The starting design was an 89-residue minibinder against the hydrogenase maturation factor HypA from an Omnitrophica bacterium.

Target sequence: MHEFSIIDSMLLQIQDLIDTHQLAGVSEIAIEAGELRQVIPEILEFAFVQSIQGTGLEGARLCISQCEAQARCRTCGQTYRPAVADFTCPACRVANADILTGDQIILISITARETAPQDITT

Starting design: PYITITITEIKYGGYYMAKYTITLPDDKTPYTGVFVFRAPAGSSRKARRALLRKAAKAARKAYRAFRKEFKKFKDLPLRIRFRQEIDDD

Binding was judged from modelled interfaces, so structures and outcomes alike were computed, not measured.

Binder residues 78–86 ran along a target strand, pairing through backbone hydrogen bonds between target I105 and A112. Binder R79, R83 and D88 formed salt bridges with target E28, E32 and R37, respectively, while the binder's helix lay against target D16 and H21. Each candidate was made from, and compared with, the best design so far, called the parent.

## Candidate 1: R83K

R83K came out far behind in the prediction. In the binder's C-terminal loop, R83 had paired with target E32 and rested against target I106. Lysine kept the charge, yet the candidate could not be placed reliably, suggesting that arginine's reach or broad guanidinium group mattered.

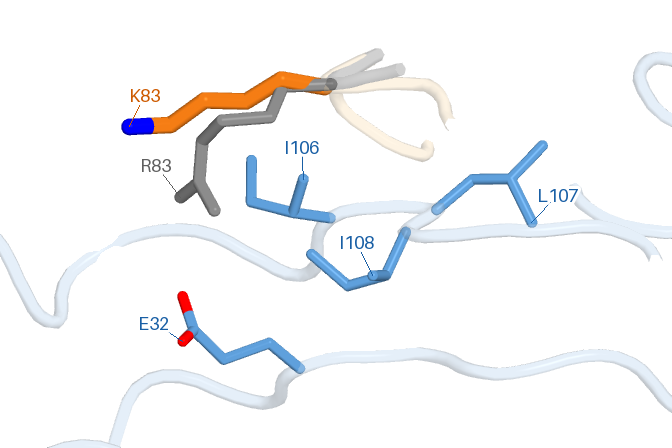
R83K beside target E32 and I106, with the old side chain gray, the new one orange and target residues blue. Only one of the repeated predictions is pictured each time, with dashes for its possible hydrogen bonds; the description keeps to bonds found in a majority of the models.

## Candidate 2: D88Y

D88Y was predicted to diminish binding sharply. Near the binder's C terminus, D88 had formed a backbone hydrogen bond to target S5 and a salt bridge with target R37. No dependable binding mode emerged, plausibly because bulky, neutral tyrosine could not replace that charge pair.

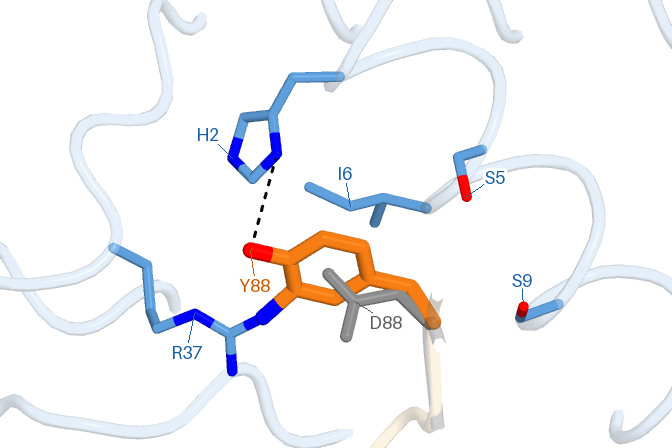
D88Y with target S5, I6 and R37.

## Candidate 3: R53S/I80R

R53S/I80R fell far behind in the prediction, leaving the binder's placement uncertain. Serine removed the helix charge that had paired with target D16. Arginine put a charge on the strand where I80 had met nonpolar target L23. Either substitution could have been responsible.

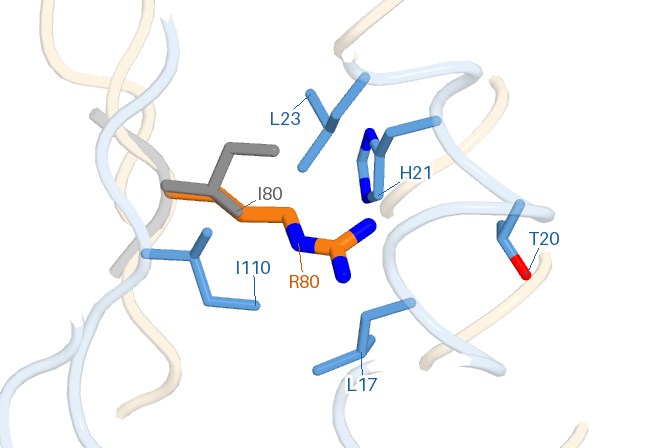
I80R laid onto the parent's pose, near target L17, H21, L23 and I110.

## Candidate 4: P77F/R79D

For P77F/R79D, predicted binding dropped steeply, and no reliable complex emerged. Binder loop residue P77 had only grazed the target, whereas strand residue R79 had engaged target E28, S109 and T111. Aspartate may have repelled that glutamate, although phenylalanine's effect was not separated.

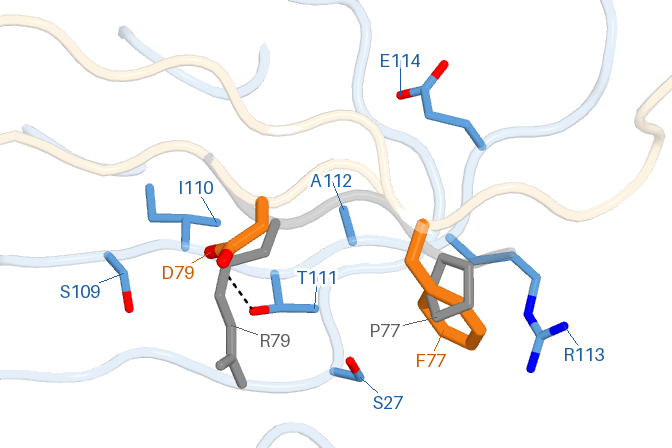
P77F/R79D near target S109, T111 and A112.

## Candidate 5: Y2H/R83N

Y2H/R83N trailed the parent by a wide margin in the prediction, without a trustworthy placement. Binder Y2, in the N-terminal loop, had leaned on target T111. Short, neutral asparagine could not reproduce the salt bridge to target E32, an explanation consistent with R83K, though Y2H may have contributed.

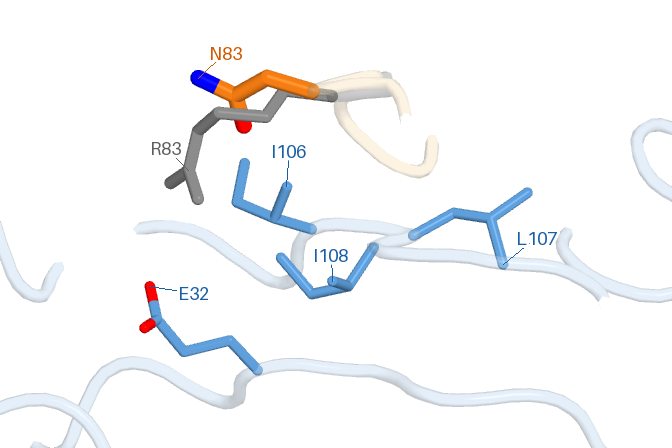
R83N beside target E32 and I106.

## Candidate 6: F82M

F82M was predicted to boost binding and became the parent. This loop position kept its backbone hydrogen bond with target I108 but lost the ring's contacts with target L17, L107 and I110. Binder R83 gained contact with target I108. Flexible methionine may have let the loop settle more comfortably, but the contacts did not clearly explain the gain.

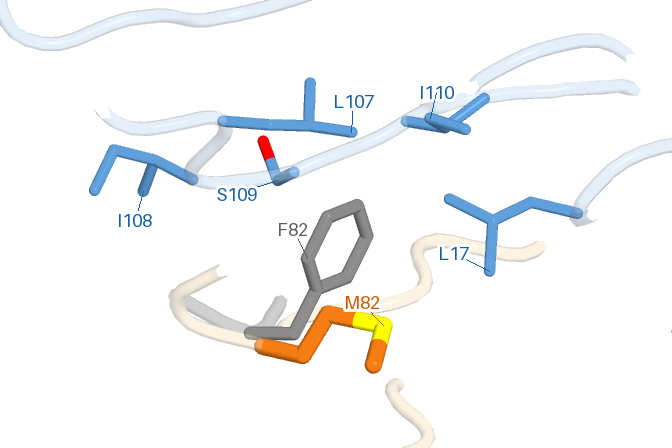
F82M among target L17, L107, I108 and I110.

## Candidate 7: L78I

L78I came out level in the prediction and was not retained. Both isomers made the same backbone hydrogen bond from the binder's strand to target A112, an interaction that did not involve the side chain.

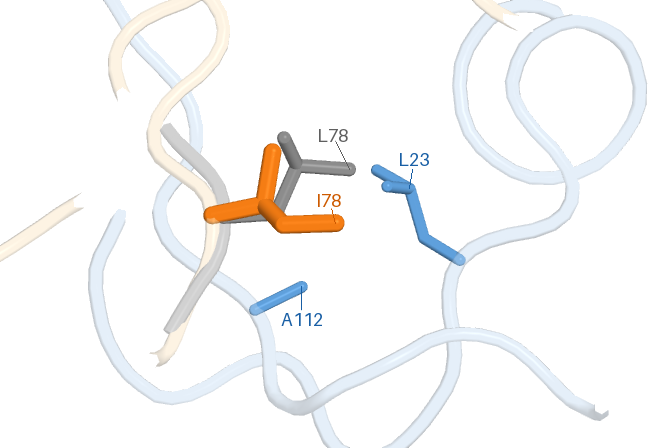
L78I near target L23 and A112.

## Candidate 8: Q84Y/I86V

Q84Y/I86V was predicted to diminish binding greatly. Both loop positions kept their backbone pairing, and tyrosine added contact with target L107, but the smaller valine no longer reached target S9. The binder shifted, losing contacts that included its R53 salt bridge to target D16. Either added bulk or a less well filled pocket could have caused the movement.

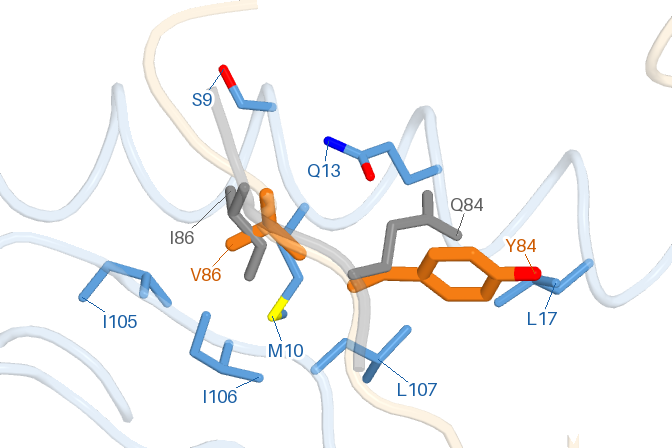
Q84Y/I86V with target S9, M10, I105 and L107.

## Candidate 9: A56H/R67I

A56H/R67I came out far ahead in the prediction, and both helix substitutions were carried forward. Where alanine had simply touched target H21, histidine also hydrogen-bonded to it and reached target L17. Isoleucine gave up a salt bridge with target E114 and found no lasting partner. Binder K57 gained contact with target T20 and binder R60 bonded to the target H21 backbone, while binder I80 left target L23. A closer fit between the helices was a plausible cause, but neither substitution was tested alone.

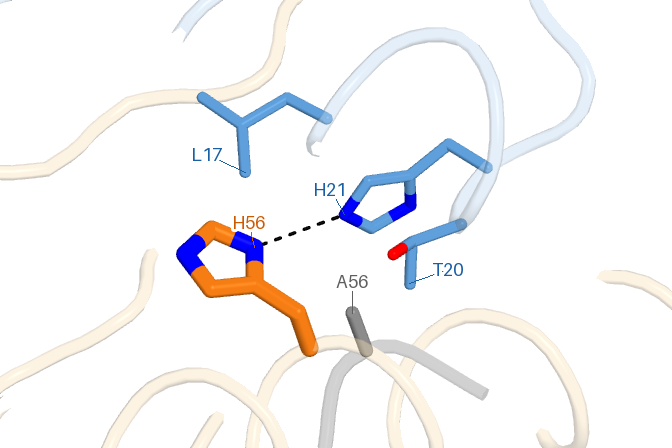
A56H with target L17, T20 and H21.

## Candidate 10: Y63F/I67K

The prediction put Y63F/I67K far behind the new parent. Neither helix position held a persistent target contact before or after, so local contacts offered no explanation. The binder nevertheless moved: its I80 regained target L23, but its K57 lost target T20 and its R83 lost target E32 and I106.

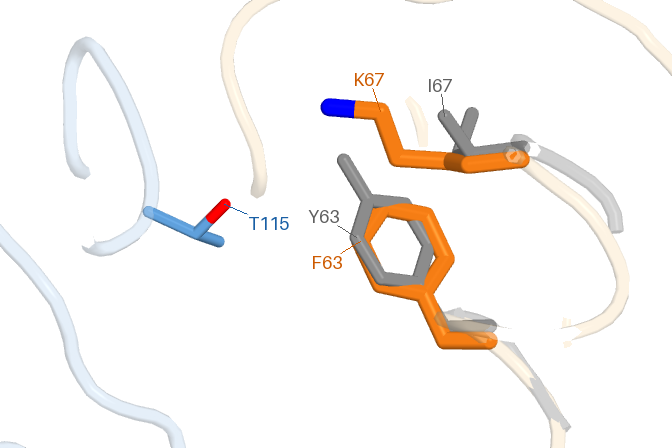
Y63F/I67K near target T115.

## Candidate 11: R45K/Y63F

R45K/Y63F left predicted binding essentially unchanged, and the parent was kept. Both were conservative changes at helix positions that did not consistently touch the target. This pointed to I67K as the likelier liability in the preceding candidate.

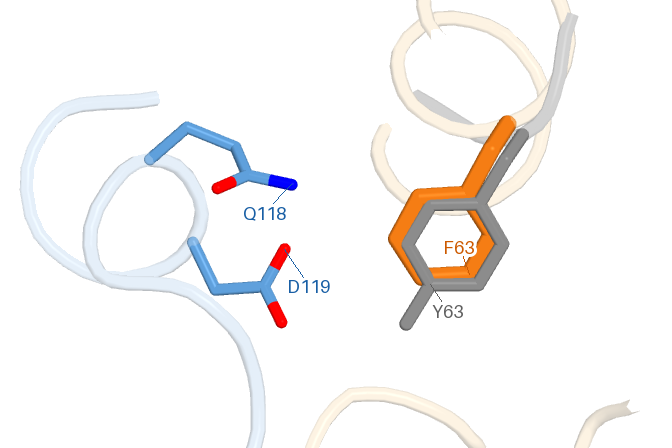
Y63F with target Q118 and D119.

## Candidate 12: Y2H/K57R

Y2H/K57R roughly matched the parent in the prediction and was not adopted. Binder H2 only brushed target T111, and binder R57 only brushed target T20, where the previous residues had sat more closely. These contacts seemed dispensable, which made R83N the likelier cause of the Y2H/R83N result.

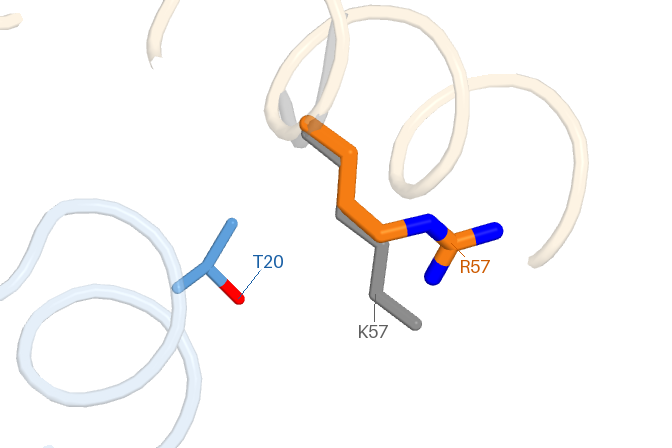
K57R beside target T20.

## Candidate 13: Y63F

Y63F alone made no appreciable difference to predicted binding, so the parent stood. Without its hydroxyl, the ring lay against target E114. Binder I80 regained target L23 while binder K57 lost target T20, an apparently even exchange.

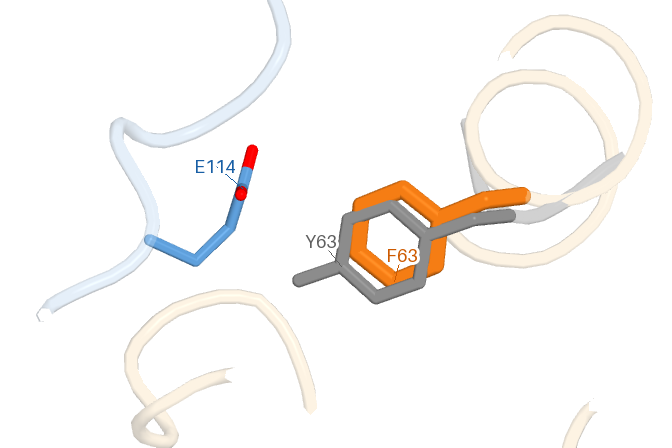
Y63F beside target E114.

## Candidate 14: L78I

On the current parent, L78I came out behind in the prediction. The backbone bond to target A112 persisted, and binder I80 and R81 gained contacts with target L23 and S109. However, binder R83 lost target E32 and I106, and binder K57 lost target T20. Because L78I had earlier been neutral, the cost of branching next to the backbone seemed to depend on the surrounding design.

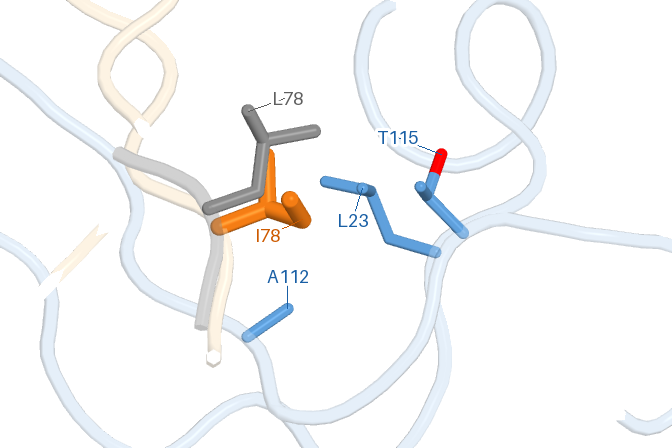
L78I near target L23, A112 and T115.

## Candidate 15: K57R/L78I

K57R/L78I was predicted to diminish binding. Arginine scarcely reached target T20, and the binder shifted, bringing its I78 and R60 to target T115. Binder H56 no longer nestled against target H21, and binder R83 again lost target E32 and I106. These losses apparently outweighed the new contacts.

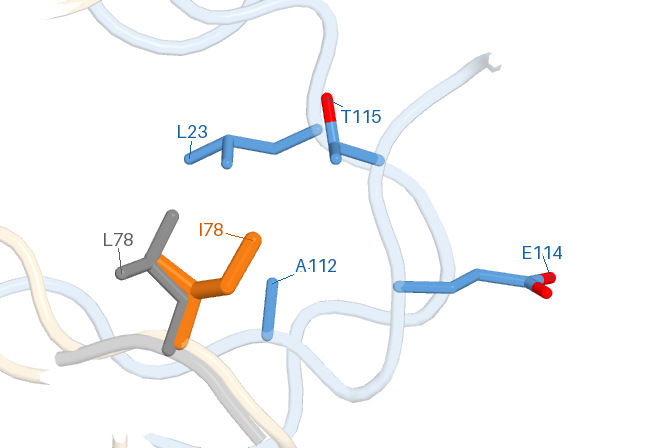
L78I with target A112, E114 and T115.

## Candidate 16: I67K

I67K alone came out far behind in the prediction. Lysine formed a salt bridge with target E114, but the binder moved, separating its K57 from target T20 and its R83 from target E32 and I106. Y63F/I67K had suffered the same losses without that bridge, so replacing isoleucine with lysine, rather than the bridge itself, was the likely cause.

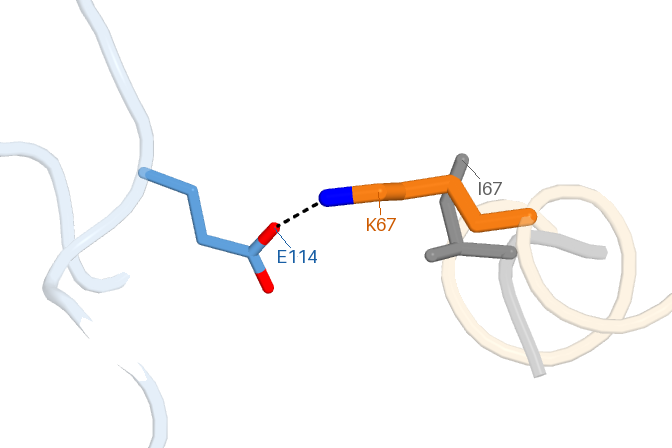
I67K beside target E114.

## Final design

The best design was candidate 9, carrying F82M and A56H/R67I. It came out far ahead of the start in the prediction, with a confidently modelled interface in which binder M82 did contact target L17, L107 and S109.

Final sequence: PYITITITEIKYGGYYMAKYTITLPDDKTPYTGVFVFRAPAGSSRKARRALLRKAHKAARKAYRAFIKEFKKFKDLPLRIRMRQEIDDD

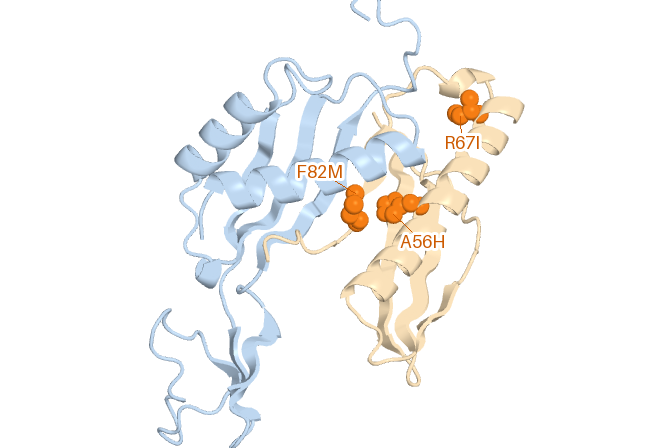
The final complex, with the target pale blue, the binder pale orange and the substituted side chains H56, I67 and M82 as orange spheres.

## What the predictions favored

The predictions favored a binder that paired its backbone with the target strand from I105 to A112, supported by nonpolar side chains: leucine at binder position 78, isoleucine at 80 and 86, and methionine over phenylalanine at 82. Complementary charges lined this pairing, with binder R79, R83 and D88 facing target E28, E32 and R37. On the binder's helix, the favored combination was a hydrogen-bonding histidine at 56 and a nonpolar isoleucine at 67, alongside R53 and R60 reaching target D16 and H21. Evidence for binder positions 53, 56, 79, 80 and 86 came only from paired substitutions, and position 60 was never varied.

Conservative changes at binder positions 2, 45, 57 and 63 could be tolerated. The predictions disfavored lysine at 67 or 83, tyrosine at 88, and new peripheral contacts gained at the expense of the salt bridge between binder R83 and target E32.